# Minibinder design against a PepSY propeptide

A lone histidine, set on a helix beside several arginines, was the only aromatic residue in the site studied here. The target was the protein annotated as propeptide PepSY and peptidase M4 from Methylophaga lonarensis, possibly just one domain of it. The site also took in a second helix, isoleucine-rich strands and an acidic turn. All structures and binding effects described here were computed, and none was measured.

Target sequence: MAMPGTLALADIDHRAARELRLSGKILPLERIIEVVREVKTGIIIETELEFEKGRYIYEVEILDDDGLVWEIELDAATAEILKIELDD

Starting 91-residue minibinder: MLVVKIRVRRGEGGFLYGFRWYPVDEDEEYETEPVPDTPEGLRKVAELLPERYRRSFLRELEEAREAVRKYPEAFLEKGINIVLPLPPDER

Structure prediction before any mutation:
Amino acid sequence: MAMPGTLALADIDHRAARELRLSGKILPLERIIEVVREVKTGIIIETELEFEKGRYIYEVEILDDDGLVWEIELDAATAEILKIELDD
Amino acid sequence: MLVVKIRVRRGEGGFLYGFRWYPVDEDEEYETEPVPDTPEGLRKVAELLPERYRRSFLRELEEAREAVRKYPEAFLEKGINIVLPLPPDER
């Protein structure tokens, strides 16, 4: 079986993300990164787009200047910050 | 905007970096075989990127490399996302 539909719902690839953006369901990644950088300075380790509980969520992991890894979750449609917490 | 995703692994004598990148407005995604963490290896990767992103890529990559040397455990098994906006001089 070609199983593209069984990929984890927590991982949406960039082609699907582009399609969602063009259809107006999520904001451009540029807007999401702008908001992240307003609240954290550092090196981005990972960005993931997920679908959870009826909404699209960007999860961004970032290493700060003190060596701490933070997880920031944002509503992908509005850029509202939903969660900021230490990762690991 | 160009997204460059880097996988960081330990190799013989240092780090090995796997690069994947895509312009956000395109369906195509590009990648390299892993390259050693050396000026020669990294310059070759920069030459594969669209020219307008090369300078900013190298700048961001150097900052990321310093972070990898200082906090390697944060990047191993995860990676680095370098997100490059369209430069102002692309006009």

In the starting model, the binder's loop from V24 to E29 lay against target H14, R15, R18 and R21. Binder Y71, F75, K78 and N81 covered the strands and turn around target I45 and L63. Each candidate was made from the working design and compared with it, and its mutations were carried forward only if predicted affinity rose.

## 1. D27G/Y71F

D27G/Y71F was expected to hurt binding. Binder D27 had formed a salt bridge with target R18, rested against R15 and made backbone hydrogen bonds to H14 and R15. Glycine kept none of these, and the binder's neighbouring E26 and E29 also let go of H14. F71 still covered target L63, D66 and G67 as tyrosine had, making the missing aspartate the likelier cause.

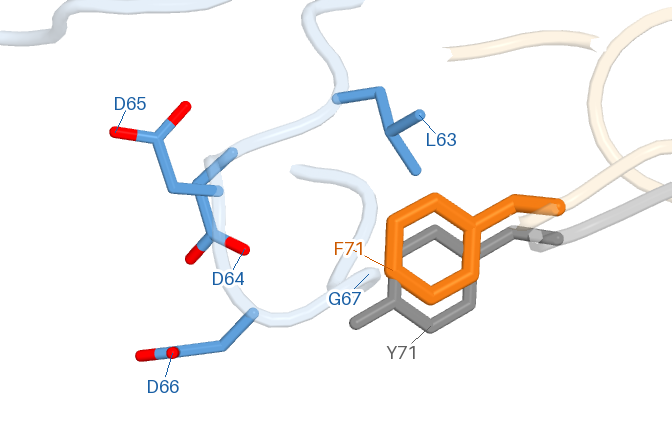
Y71F beside target L63 and D64 to G67, with the old side chain in gray, the new one in orange and target residues in blue. Each close-up shows one of several predicted models, with close polar atoms joined by dashes; the text goes by what most predictions agree on, which may be fewer bonds.

## 2. Y22F/D27G

Predicted affinity was lower with Y22F/D27G. Binder F22 kept the tyrosine's contact with target H14, but G27 made no lasting contact, and binder E26 and E29 again left H14. New hydrogen bonds from binder V24 to target R18 and binder Y71 to target D65 did not compensate. Glycine probably cost the loop both a useful charge and some rigidity.

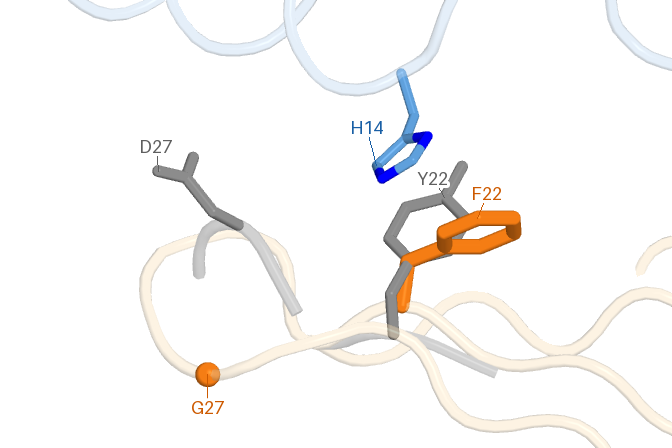
D27G and Y22F with target H14, the old binder laid onto the new pose.

## 3. E26N

E26N left predicted affinity about the same. The binder's backbone hydrogen bond from position 26 to target H14 disappeared, and asparagine only grazed H14 and R18. Binder D27 also lost its hydrogen bond to H14 and its salt bridge with R18. The contacts did not explain why these losses were tolerated.

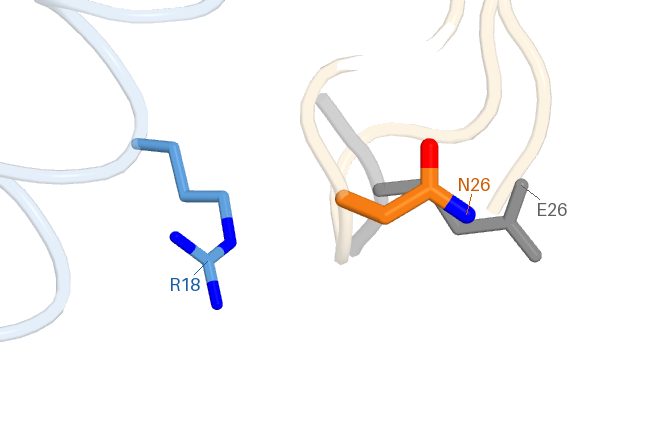
E26N near target R18.

## 4. A67L

With A67L, predicted affinity was far lower. The alanine, in the binder's second helix, had only brushed target I43 and L63, and the leucine variant could not be placed reliably on the target. The larger side chain may have crowded the interface or the binder's own fold, but no dependable contacts were available to check this.

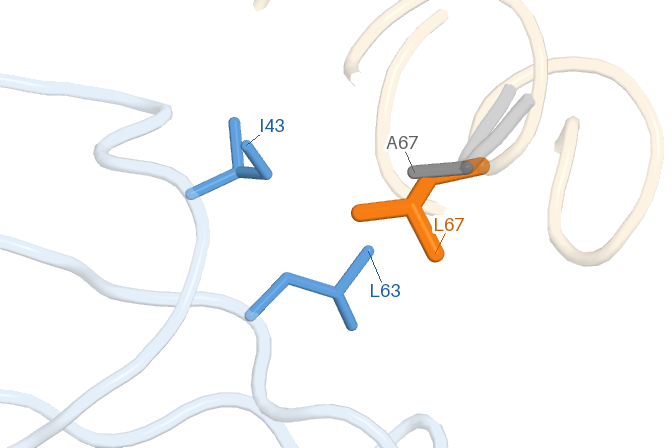
A67L with target I43 and L63.

## 5. V24H/K78R

V24H/K78R was expected to make little difference. Binder H24 hydrogen-bonded to target R21, as the valine's backbone had, and also lay against R21 and P28. In the binder's third helix, R78 preserved the lysine's salt bridges to target E61 and D87 and its contact with I45. Binder E26 lost its bond to target H14, so modest gains and losses may have cancelled.

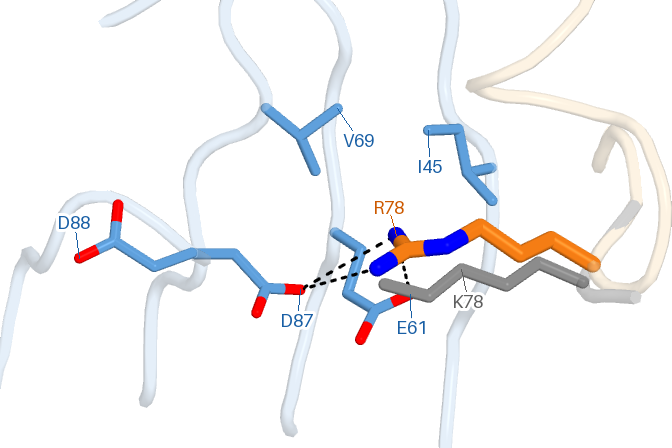
K78R among target I45, E61, V69, D87 and D88.

## 6. P85A

P85A was expected to help, and it became the working design. The proline in the binder's fourth strand had made no lasting contact, whereas alanine settled against target I33. Binder Y71 gained hydrogen bonds to the target backbone at D65 and G67, although binder F75 left target I43 and K78 lost its packing on I45 and salt bridge to E61. Removing the proline ring plausibly let the strand sit more comfortably.

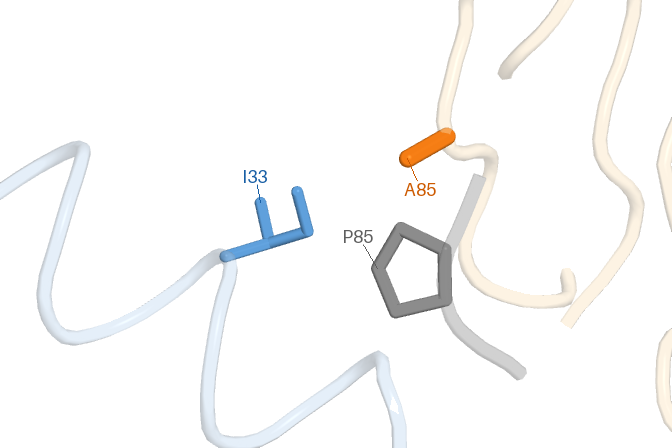
P85A beside target I33, the old binder laid onto the new pose.

## 7. E26M

Predicted affinity fell with E26M. Methionine only skimmed target H14 and R18, and binder positions 26 and 27 both lost their backbone hydrogen bonds to H14. The binder shifted, regaining the F75 and K78 contacts on the strands but losing its I80 contact with target I45. Since asparagine had been tolerated earlier, this loop position may prefer a polar residue without needing a charge.

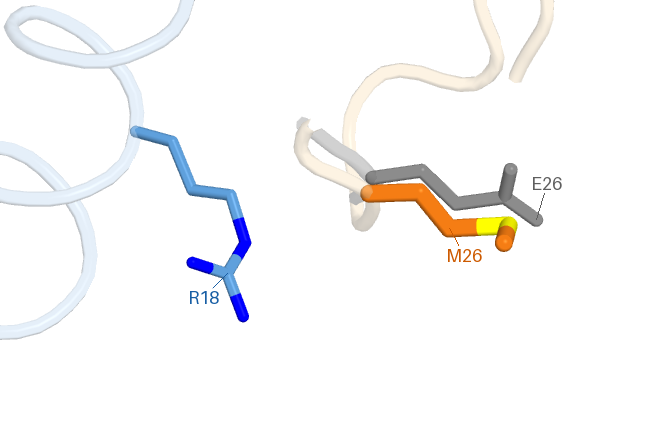
E26M near target R18.

## 8. V24M/E28D

V24M/E28D was expected to weaken binding. Binder position 24 lost its backbone hydrogen bond to target R21, and the shorter D28 gave up the glutamate's faint touch on H14. Binder D27 also lost its bond to H14, and binder V83 came off target E46. Neither new side chain found a partner, and the damage could not be assigned to either alone.

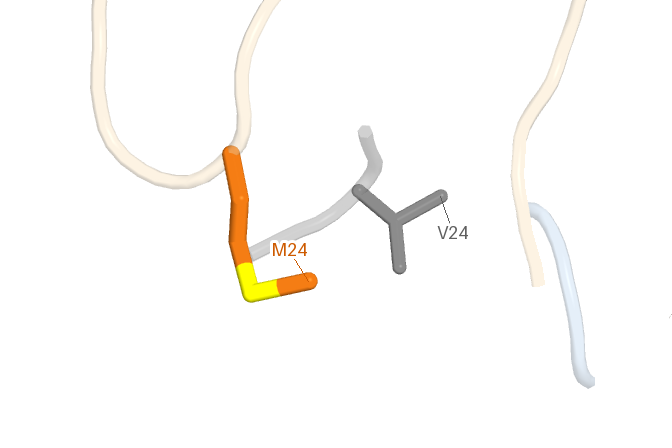
V24M, the old binder laid onto the new pose, with no target residue close enough to be drawn.

## 9. N81D

Predicted affinity was essentially unchanged by N81D. In the working design, binder N81 now only grazed target I44, I45 and E46, and aspartate did the same. A salt bridge appeared between binder E60 and target R37 without a clear benefit. Position 81 was probably too loosely engaged for its charge to matter.

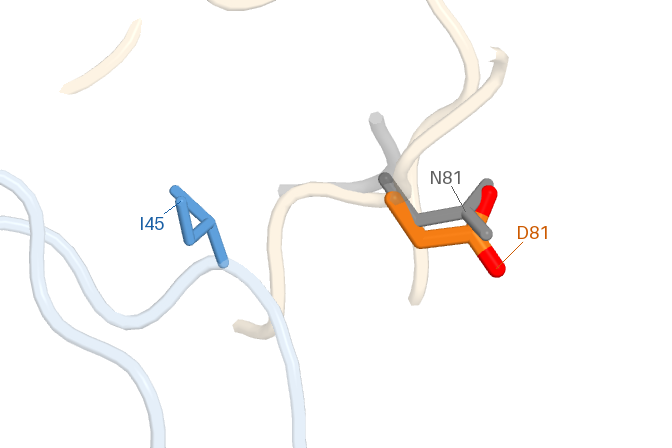
N81D near target I45.

## 10. M1N/E29Y

M1N/E29Y lowered predicted affinity. Binder N1 kept the methionine's contact with target E30 and hydrogen-bonded to E34, but lost the hydrophobic contact with L29. Binder Y29 left target H14 for A8, L9 and A10, pairing its backbone with A8. The pose moved, and binder D27 bonded to target A10 while losing its H14 bond and R15 packing. Contacts near the target's N-terminus seemed a poor exchange for those on the helix.

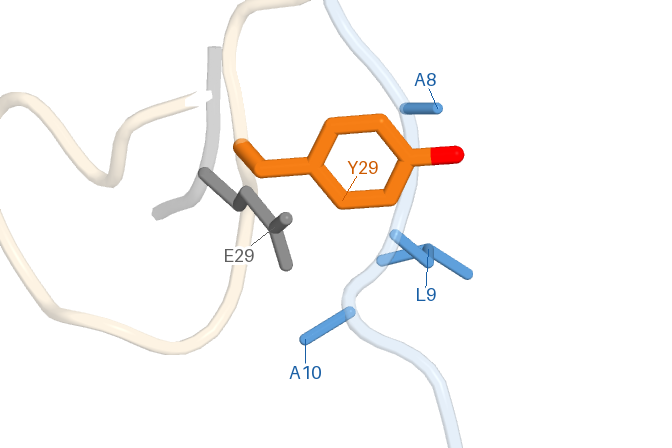
E29Y against target A8, L9 and A10, the old binder laid onto the new pose.

## 11. E29H/A64M

The pair E29H/A64M was expected to hurt. Binder H29 lost the glutamate's contact with target H14, while M64, in the second helix, reached target I43 no better than alanine had. The binder shifted, bringing its F75 back onto I43. Either the lost contact or the added bulk could have been responsible.

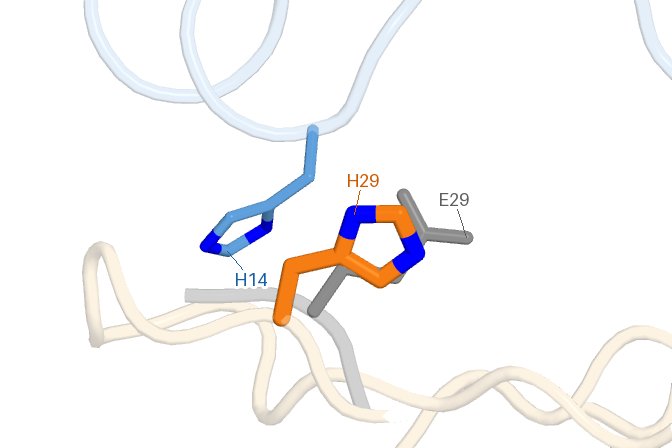
E29H near target H14.

## 12. Y71F/A74V

Predicted affinity was higher with Y71F/A74V, and both mutations joined the working design. Without the hydroxyl, binder F71 lost the hydrogen bonds to the target backbone at D65, D66 and G67, but its ring stayed against all three. In the third helix, V74 made firm contact with target L63, which alanine had scarcely reached. Better burial of that leucine was a plausible source of the gain, though neither mutation was tested alone.

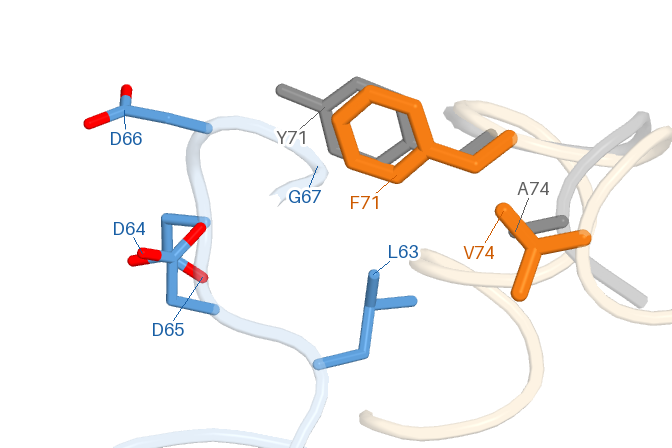
Y71F and A74V beside target L63 and D64 to G67.

## 13. E29Q/A85G

For E29Q/A85G, predicted affinity dropped. Binder Q29 traded a faint touch on target H14 for backbone pairing with A8 and contact with A10. G85, lacking alanine's methyl group, no longer sat firmly on target I33. The pose shifted and binder D27 lost its hydrogen bond to target R15, so both mutations were possible causes.

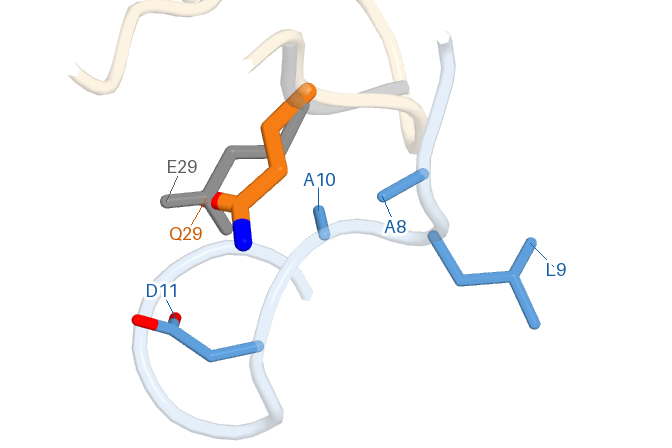
E29Q beside target A8, L9, A10 and D11, the old binder laid onto the new pose.

## 14. D27I/E29L

D27I/E29L was expected to hurt badly. Neither new side chain held onto the target, and all of binder D27's interactions with target H14, R15 and R18 vanished. As the binder moved, its M1 left target L29, its K70 lost a hydrogen bond to D65, and its A85 left I33. Replacing two acids with hydrocarbon side chains probably suited this arginine-rich helix poorly.

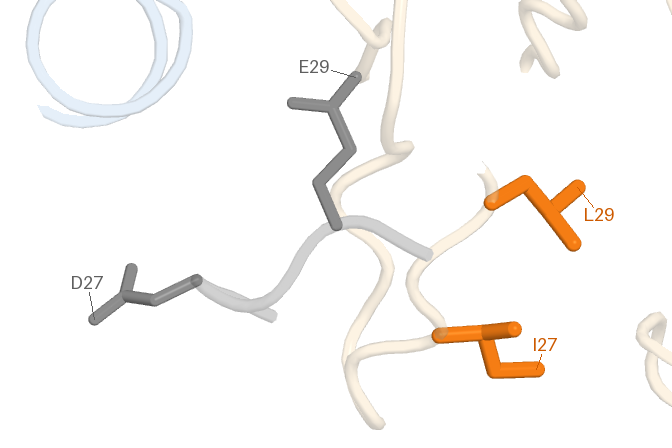
D27I and E29L, the old binder laid onto the new pose, with no target residue near enough to be drawn.

## 15. Y22W

Y22W had little effect on predicted affinity. Tryptophan, in the binder's second strand, lay against target H14 just as tyrosine had. An aromatic face appeared sufficient there, with nothing gained from a larger ring.

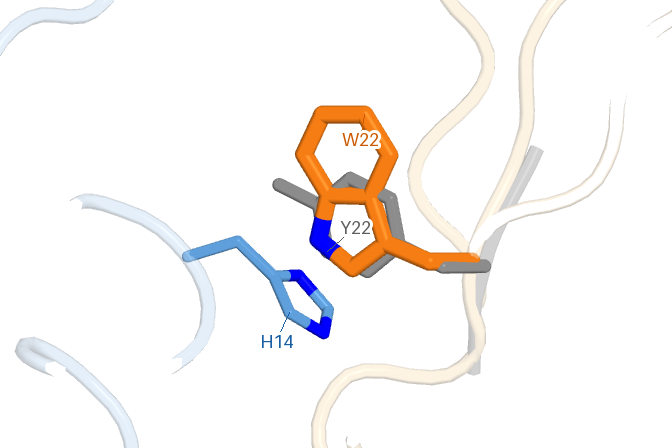
Y22W beside target H14.

## 16. E28Q/I80Y

E28Q/I80Y was expected to help, and the working design took on both mutations. Binder position 28 only brushed target H14 before and after. Binder I80 had hardly reached target I45, but Y80 lay against I45 and E61 and hydrogen-bonded to E61 and D87. Tyrosine was the likelier contributor, offering a ring to the hydrophobic residue and a hydroxyl to the acids, although it was not tested alone.

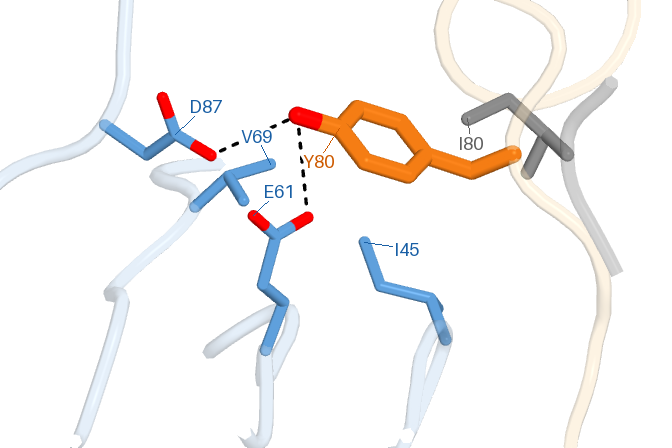
I80Y among target I45, E61, V69 and D87.

## 17. K5L/F71L

Predicted affinity was lower for K5L/F71L. In the binder's first strand, L5 gave up only the lysine's marginal contact with target T47. Binder L71 still touched target L63 but no longer covered D65, D66 and G67. Both tyrosine and phenylalanine had reached that turn, suggesting that it favored a broad, flat ring.

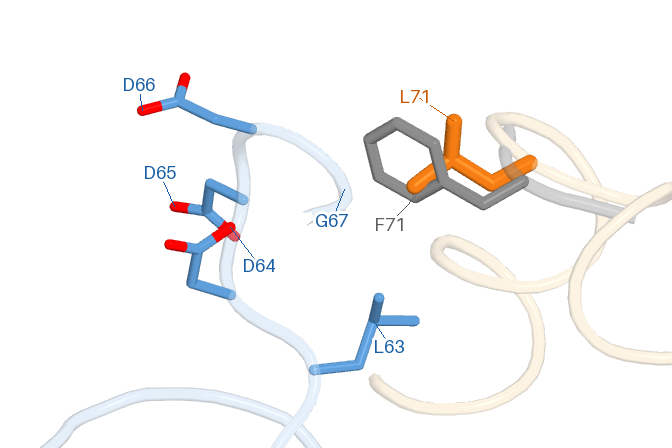
F71L beside target L63 and D64 to G67.

## 18. F75Q/Y80F

F75Q/Y80F sent predicted affinity far lower. Binder F75 had covered target I45 and L63, whereas the polar Q75 held neither, and binder V74 also came off L63. Binder F80 stayed on I45 but, lacking a hydroxyl, lost the hydrogen bonds to target E61 and D87. A new bond from binder N81 to target E46 did not make up for this. Lost hydrophobic cover and lost hydrogen bonds may both have contributed.

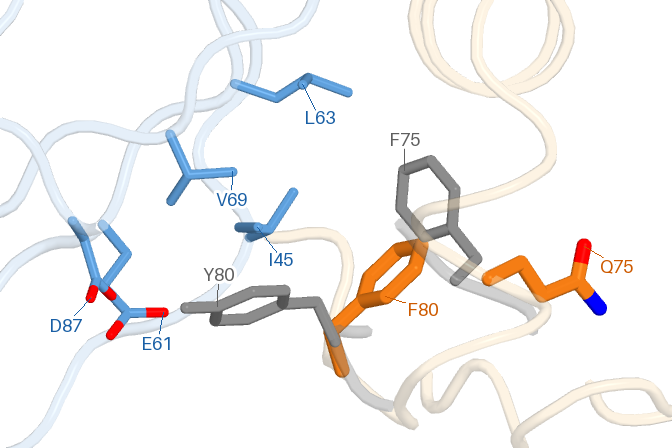
Y80F and F75Q with target I45, E61, L63, V69 and D87.

## The final design and what the target favors

Candidate 16 was the best overall, carrying E28Q/Y71F/A74V/I80Y/P85A. Its predicted affinity was far higher than that of the starting design, and its interface was modelled with confidence.

Final sequence: MLVVKIRVRRGEGGFLYGFRWYPVDEDQEYETEPVPDTPEGLRKVAELLPERYRRSFLRELEEAREAVRKFPEVFLEKGYNIVLALPPDER

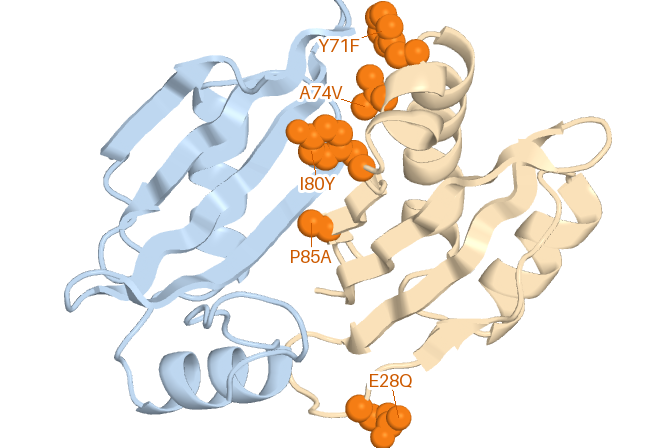
The whole final complex, with the target in pale blue, the binder in pale orange and side chains that differ from the start as orange spheres.

On the target's strands, the predictions favored hydrophobic cover for I45 and L63, supplied by binder V74 and F75. They also favored an aromatic ring at binder position 71, over the target's D65 to G67 turn, and a tyrosine at binder position 80 to reach the target acids E61 and D87. Binder V83 paired its backbone with target I44, the small A85 fitted against target I33, and M1 rested on target L29 and E30.

On the histidine-bearing helix, the predictions favored a polar, acidic binder loop, with D27 facing target R15 and R18 and the loop backbone bonding to H14, R15 and R18. Either tyrosine or tryptophan served at binder position 22, against target H14.

The clearest things to avoid were leucine at binder position 67 and methionine at 26. Candidates that replaced D27 or E29, put leucine at 71, or removed F75 and the Y80 hydroxyl also had lower predicted affinity, though each carried a second change. New contacts near the target's N-terminus did not pay off when they came with a shifted pose and a looser hold on the H14 helix.